# Side-chain changes in a minibinder against ModE

The starting design is a 63-residue minibinder that lays two helices against ModE, a DNA-binding transcriptional regulator from the PVC group of bacteria. No experimental measurements are used; all structures and binding effects are computational predictions.

Target sequence, possibly a single domain: MKLHVRIALATARDEEFCGAGVLELLAGIARHGSIQQAARDMGLSYVKALRILNQTEKELGLALLERRKGGAQRGSTALTPTARRFVRDFTRLRATIQKSAQQAFRPFQRVYERKKETR

Starting design: DESIDELALRLQNAQWMVADARAAADDDDDGDDGDRFSEEEIEELESQARDLERRLLRALRSQ

Predicted structure:
């Protein structure tokens, strides 16, 4: 028996806009310097990745990406310093919540998890 | 009270997303609509870019 805890930021209208998927996409962009490559690693189309990034920037009011070399679309893409800080802080928040949730789950698990069957 | 630097980056990103969305809009009629921006989405991105530009110009005039 495992406890699954899904953690995402949502608008005041309960529309989720930033969770594990957005963090994975941002981490991939930081690694590859490329939205296209990061999206491919996640099985997302380039257009779907752009939608996610646009919505996340809009809801946070932050520029998440810096693109280099105007006039060339092959320029590298990097996270802004603000985006790197956001990724770090949100990752820490998620880890803290996960740890607390798992600790609270232990007594519940002890009562309701089925014991192993022996021969 | 948005910073000039933040507004400029967001505007640049909005303009690039419009350009990329328009470049990706060549393939229709096959039910692949999830893989391209709709005309309405492109128009909204353009409206967002215009709004950011106005806010940036206002911020620049306040300095």
């Amino acid at each position: 028996m495992k406890l699954h805890v899904r953690i995402a930021l949502a608008t005041a209208r309960d529309e989720e806009f930033c969770g594990a998927g957005v963090l994975e996409l941002l981490a991939g962009i930081a690694r590859h310097g490329s939205i296209q490559q990061a999206a491919r690693d996640m099985g997302l189309s380039y257009v779907k990745a752009l939608r996610i990034l646009n919505q996340t920037e809009k809801e946070l009011g932050l520029a998440l990406l810096e693109r280099r070399k105007g006039g060339a679309q092959r320029g590298s893409t990097a996270l802004t310093p603000t985006a790197r800080r956001f990724v770090r802080d949100f990752t820490r928040l998620r880890a803290t919540i996960q740890k607390s949730a798992q600790q609270a789950f232990r007594p519940f698990q002890r009562v309701y998890e089925r014991k192993k069957e022996t021969r | 009270d948005e910073s000039i630097d933040e507004l400029a980056l967001r505007l640049q990103n909005a303009q690039w997303m419009v350009a990329d969305a328009r470049a990706a809009a060549d393939d229709d009629d096959d039910g692949d609509d999830g893989d391209r921006f709709s005309e309405e989405e492109i128009e909204e991105l353009e409206s967002q870019a215009r709004d950011l530009e106005r806010r940036l110009l206002r911020a620049l005039r306040s300095q």

On binder helix 1, E6, L9 and R10 rest on the target loop spanning G61 to A63. Binder N13 hydrogen-bonds to target E57 and the L65 backbone, while W16, M17 and D20 reach target R67, N54 and Y46. On binder helix 2, D35, R36, F37 and E41 meet target S45, V47, L50 and R51. Each design is made from, and compared with, the best one so far, called the parent.

## 1. F37D

Binder F37, in helix 2, packs against target V47, L50 and R51. For the F37D variant, the predicted binding affinity improves greatly, and it becomes the parent.

D37 has no persistent target contact, and binder D35 loses its hydrogen bond to target S45. However, binder N13, M17 and A21 now pack against target E57, L50 and V47, respectively. Removing the ring may let helix 1 settle closer, and an acid may suit the positive charge around target R51.

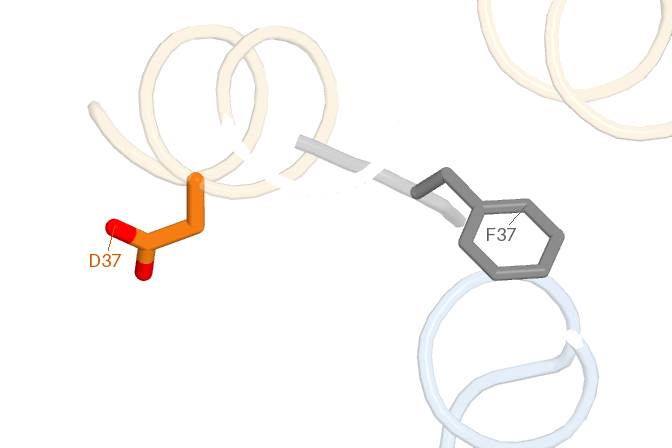
F37D, with the old binder overlaid on the new pose, the old side chain gray and the new one orange; target residues, blue in the close-ups, are too distant to be drawn here. The close-ups each come from a single predicted structure, whose polar contacts are dashed; a bond that most other predictions lack is treated as absent in the text.

## 2. L9D and E44H

Binder L9 touches target A63, and binder E44 lies against target R51 in a salt bridge. The computed verdict on the pair is sharply reduced binding, and the parent stays.

No reliable pose emerges. A charge replacing a hydrophobic contact, or the removal of an ion pair, could each be responsible.

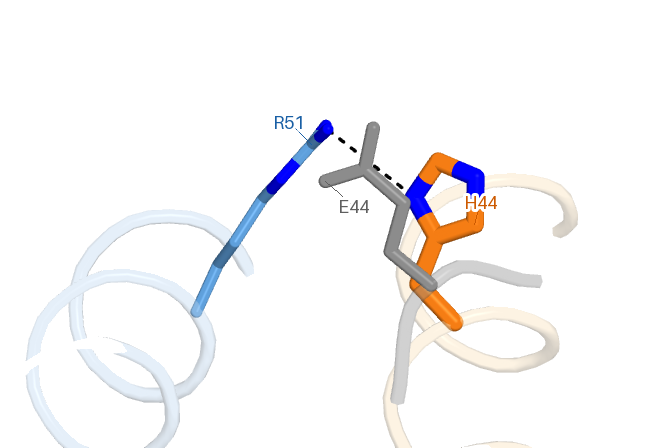
E44H beside target R51.

## 3. S38T and E41F

In binder helix 2, S38 grazes target V47, while E41 contacts V47 and R51 and forms salt bridges with K48 and R51. Predicted binding by this variant far surpasses that of the parent, and both changes are carried forward.

T38 packs against target V47, and F41 spreads across V47, L50, R51 and N54. Binder W16 gains target L50, and the D37 backbone hydrogen-bonds to target R51, although binder M17, A21 and E44 give up some packing. Covering this partly nonpolar patch plausibly outweighs the lost salt bridges, but the two changes cannot be credited separately.

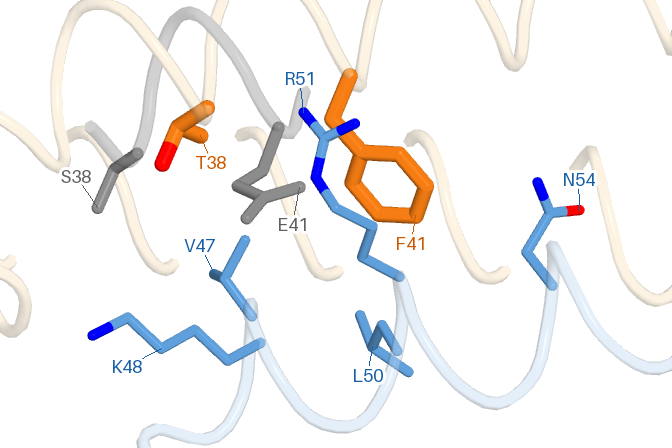
E41F and S38T with target V47, K48, L50, R51 and N54.

## 4. M17F

Binder M17, in helix 1, rests on target N54. The modelled outcome of M17F for engagement of the target is essentially no change, so methionine is kept.

F17 reaches target L50, L53 and L65 as well as N54. Binder W16 trades target L50 for T77, and binder N13 no longer packs on target L65. The ring seems to take over surface that its neighbours already covered.

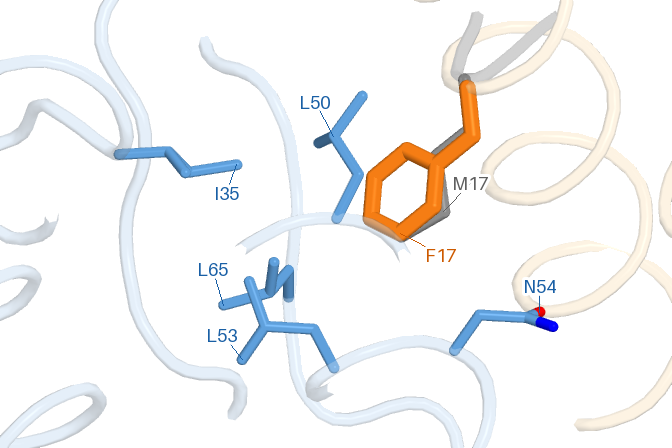
M17F among target I35, L50, L53, N54 and L65.

## 5. D5E

Binder D5, early in helix 1, has no lasting contact with the target. For the D5E variant, the predicted affinity holds steady, and the change is not adopted.

E5 also stays clear of the target. Lengthening an acid outside the interface probably alters little.

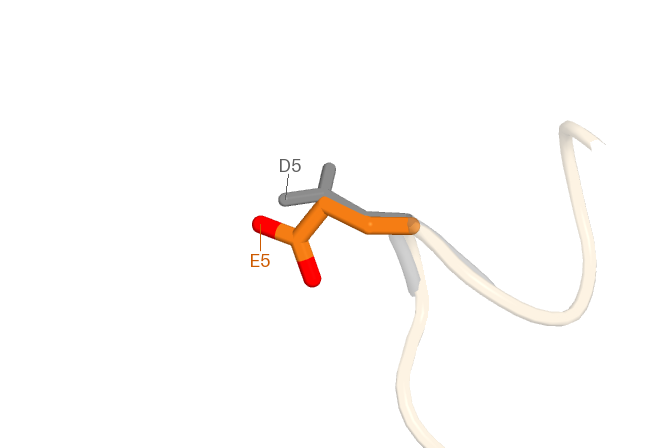
D5E, with no target residue near enough to be drawn.

## 6. E6T and N13F

Binder E6 lies on target L62 and A63 and hydrogen-bonds to the A63 backbone. Binder N13 packs against target E57 and L65, hydrogen-bonding to the former and to the backbone of the latter. The predicted verdict is much weaker binding, and both changes are dropped.

T6 only brushes target G61 and A63, while F13 contacts I35 and L65 without those hydrogen bonds. Binder R10 and W16 also lose some packing, though M17 gains target L50. Nonpolar contact apparently cannot replace this polar anchoring, although either change could dominate.

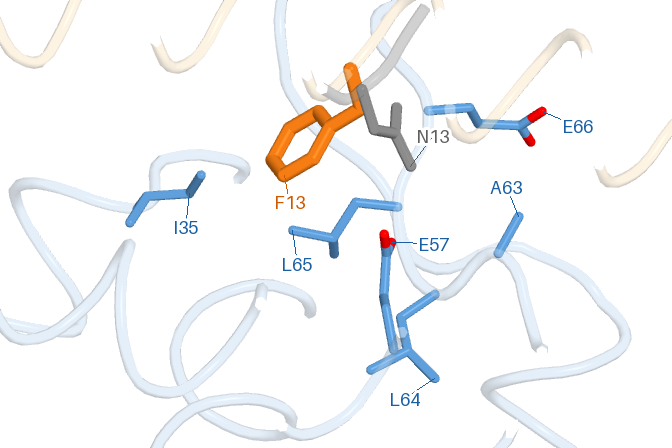
N13F with target I35, E57 and A63 through E66.

## 7. A24T and T38F

Binder A24 sits at the fringe of target V47 and R74, and binder T38 packs against V47. Modelled binding by this variant trails that of the parent, which is retained.

T24 contacts target Y46 and V47 and hydrogen-bonds to R74. F38 still meets V47, but binder W16 loses target L50. Added bulk around V47 may disturb the seating of the helices, though the contacts give no clear explanation.

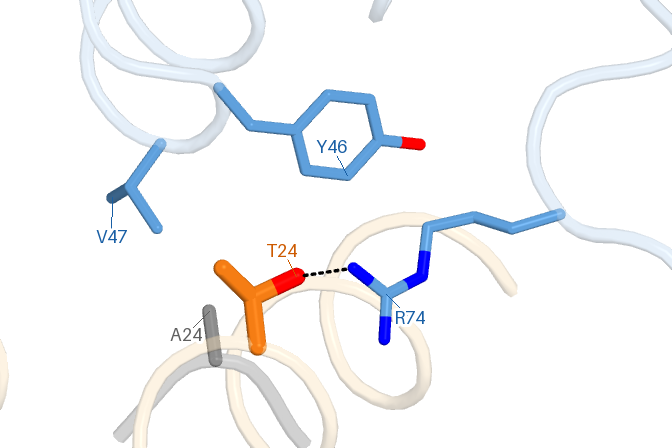
A24T near target Y46, V47 and R74.

## 8. L45S

Binder L45, in helix 2, lies against target N54. The predicted outcome for engagement of the target is a large loss, and leucine is kept.

S45 hardly reaches target N54, while binder W16 loses target L50 and binder F41 loses target V47. A new salt bridge from binder E40 to target R51 and packing of binder Q48 on target K58 do not compensate. Leucine probably supports the surrounding hydrophobic cluster in a way that a small polar residue cannot.

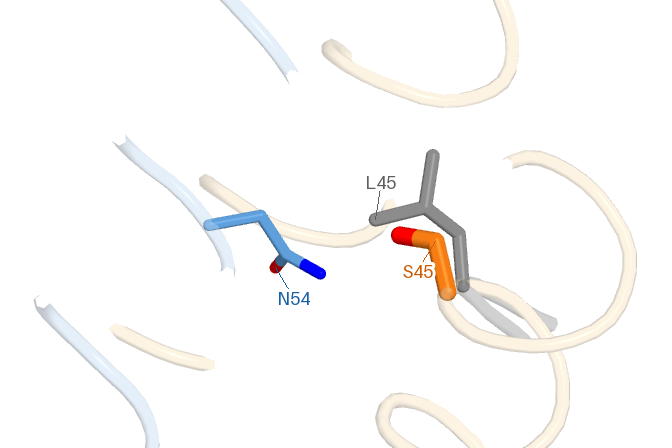
L45S opposite target N54.

## 9. R10N and A21D

Binder R10 runs along target G61, L62 and A63, and binder A21 lightly touches target L50. For this variant, the computed affinity declines steeply, and neither change is kept.

The binder cannot be placed with confidence. Asparagine may cover the loop poorly, and aspartate may be unwelcome beside the nonpolar L50.

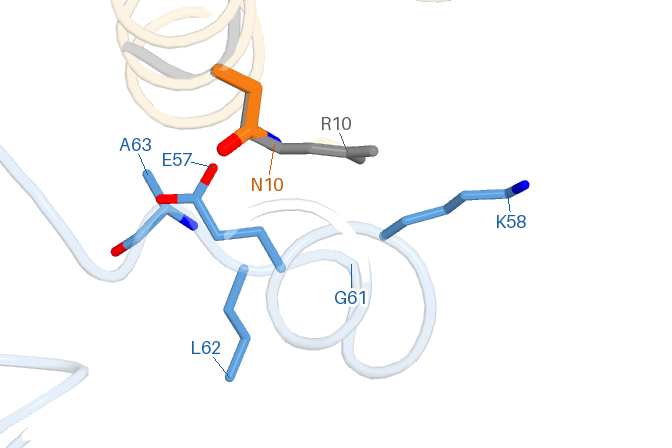
R10N overlaid on the parent's pose, with target E57, K58, G61, L62 and A63.

## 10. M17F and G31D

Binder M17 contacts target N54, whereas G31, in the loop between the binder helices, has no steady partner. The predicted verdict is unchanged binding, and the parent remains.

F17 and its neighbours rearrange as in design 4, and D31 does not engage the target. Since M17F alone behaves similarly, G31D appears neutral.

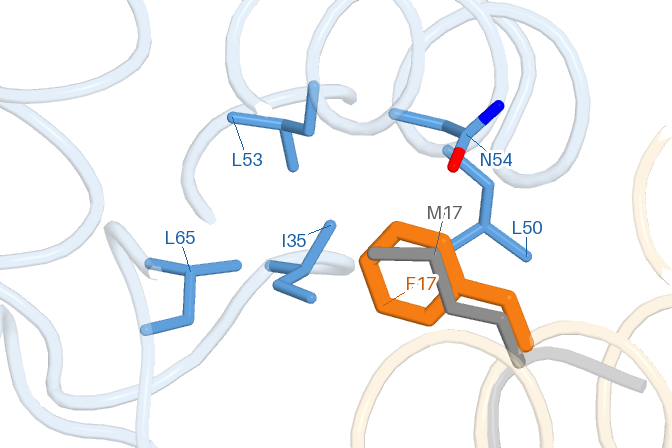
M17F with target I35, L50, L53, N54 and L65.

## 11. V18I

Binder V18, in helix 1, makes no sustained target contact. Predicted binding by the V18I variant resembles that of the parent, so valine stays.

I18 likewise finds no partner on the target. A conservative hydrophobic exchange seems to be tolerated here.

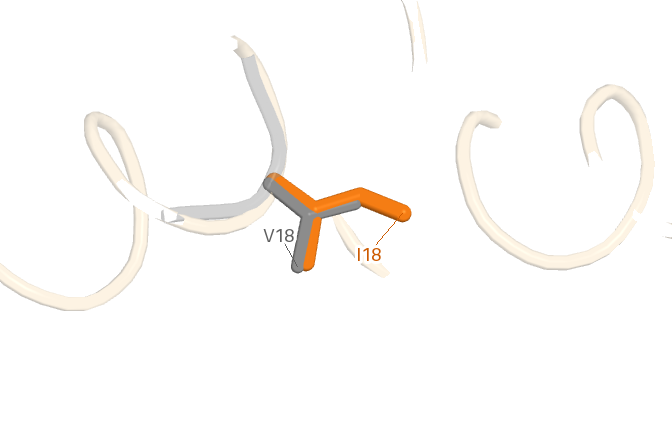
V18I, with no target residue within drawing range.

## 12. R10F and Q48H

Binder R10 covers the target loop from G61 to A63, and binder Q48 skims target N54 and K58. The modelled outcome for target engagement is a large loss, and the pair is discarded.

F10 keeps the loop contacts and adds target E57, while H48 packs against target K58. These contacts do not explain the decline. Arginine's charge may matter near E57 and the loop's backbone carbonyls, but Q48H could also contribute.

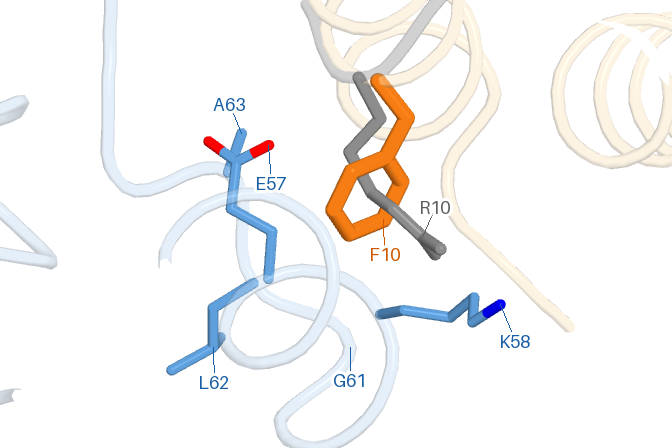
R10F with target E57, K58, G61, L62 and A63.

## 13. F41K

Binder F41 spans target V47, L50, R51 and N54. For the F41K variant, the predicted affinity falls sharply, and phenylalanine is retained.

No dependable pose is found. Lysine probably both uncovers the nonpolar patch and repels target K48 and R51. This lone change shows how much the modelled interface depends on position 41.

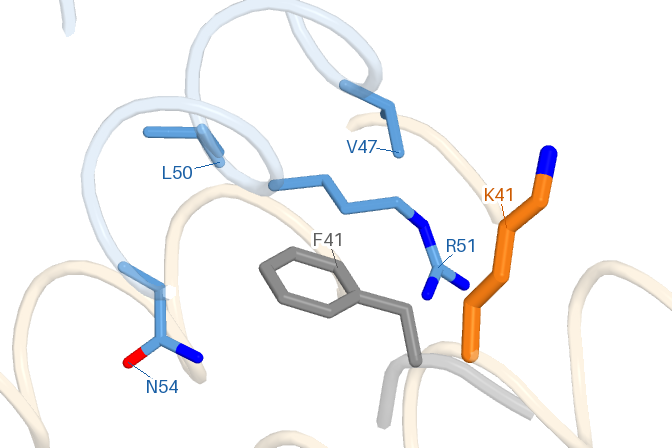
F41K overlaid on the parent's pose, with target V47, L50, R51 and N54.

## 14. D27A and F41Q

Binder D27, in helix 1, has no stable target contact, while binder F41 covers the patch around target V47 and L50. The computed verdict is greatly reduced binding, and the parent stands.

A27 remains out of contact, and Q41 touches only target K48 and R51. Binder M17, A21 and L45 pick up parts of the vacated patch, but W16 loses target L50 and D37 loses its backbone bond to target R51. Loss of the ring is the likelier cause, consistent with design 13, although D27A is not tested alone.

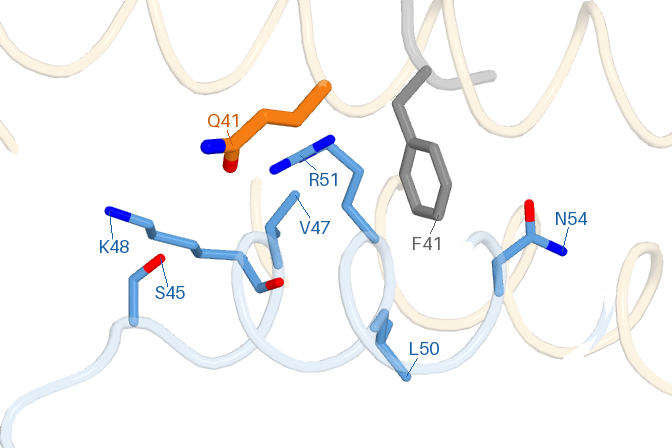
F41Q with target S45, V47, K48, L50, R51 and N54.

## 15. M17R

Binder M17 packs against target N54, close to L50 and L53. Predicted binding by the M17R variant falls far behind that of the parent, and methionine stays.

R17 forms a salt bridge with target E57, but binder N13 and W16 stop packing on target L65, and binder E44 loses its salt bridge to target R51. Given that phenylalanine is tolerated, this site seems to need a nonpolar side chain.

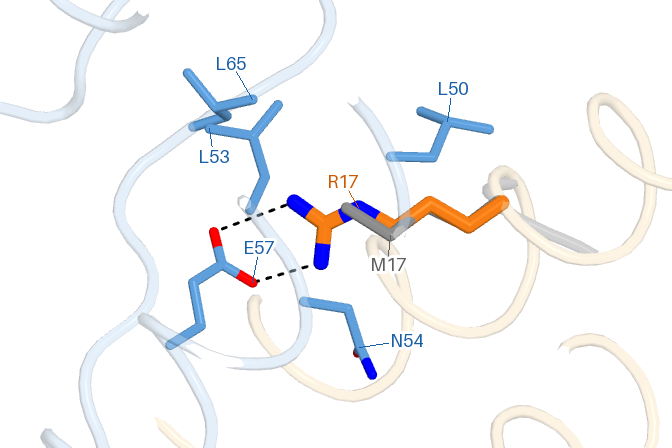
M17R with target L50, L53, N54, E57 and L65.

## 16. R10E and E44M

Binder R10 rests on target G61, L62 and A63, and binder E44 pairs with target R51. The predicted outcome for engagement of the target is a severe loss, and neither change is adopted.

The model yields no convincing pose. E10 may be repelled by target E57, and M44 cannot form the salt bridge; their shares are unresolved.

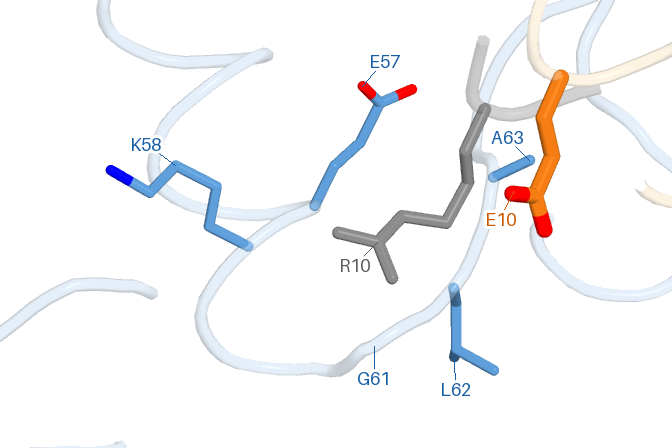
R10E with target E57, K58, G61, L62 and A63.

## Final design and the preferences of the target

The best design overall is design 3, which carries F37D, S38T and E41F. It has a confidently modelled interface and is predicted to bind far better than the start.

Final sequence: DESIDELALRLQNAQWMVADARAAADDDDDGDDGDRDTEEFIEELESQARDLERRLLRALRSQ

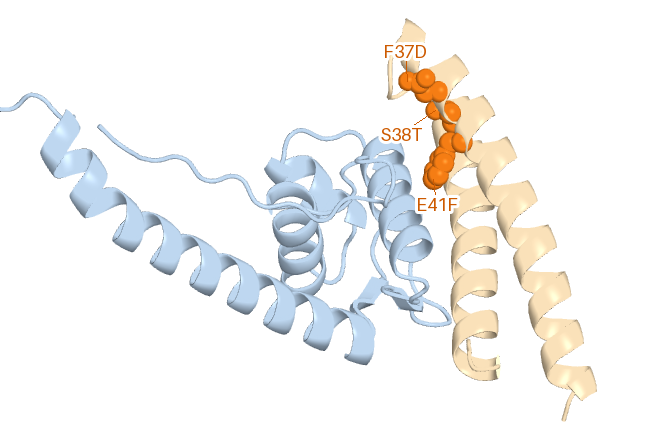
The final complex, with the target pale blue, the binder pale orange and the side chains that differ from the start as orange spheres.

The predictions favor hydrophobic cover over the target helix bearing V47, L50 and N54: an aromatic ring at binder position 41, leucine at 45, and methionine or phenylalanine at 17. Binder W16 extends this cover to target I35 and L65, although it is never varied. Position 37 does better with aspartate than phenylalanine, and threonine fits at 38.

Around that centre, the predictions favor keeping binder E6 and N13 for hydrogen bonds to the target backbone, L9 and R10 against the target loop, and E44 opposite target R51. These are changed only in pairs, so their individual importance is uncertain. Binder D20, also unvaried, ties into target Y46 and R67. The changes tried at positions 5, 18 and 31 matter little.

The clearest things to avoid are a positive charge at binder position 17 or 41, serine at 45 and, less certainly, added bulk at 24 and 38. A new salt bridge or hydrogen bond is not predicted to pay when it comes at the expense of the central packing.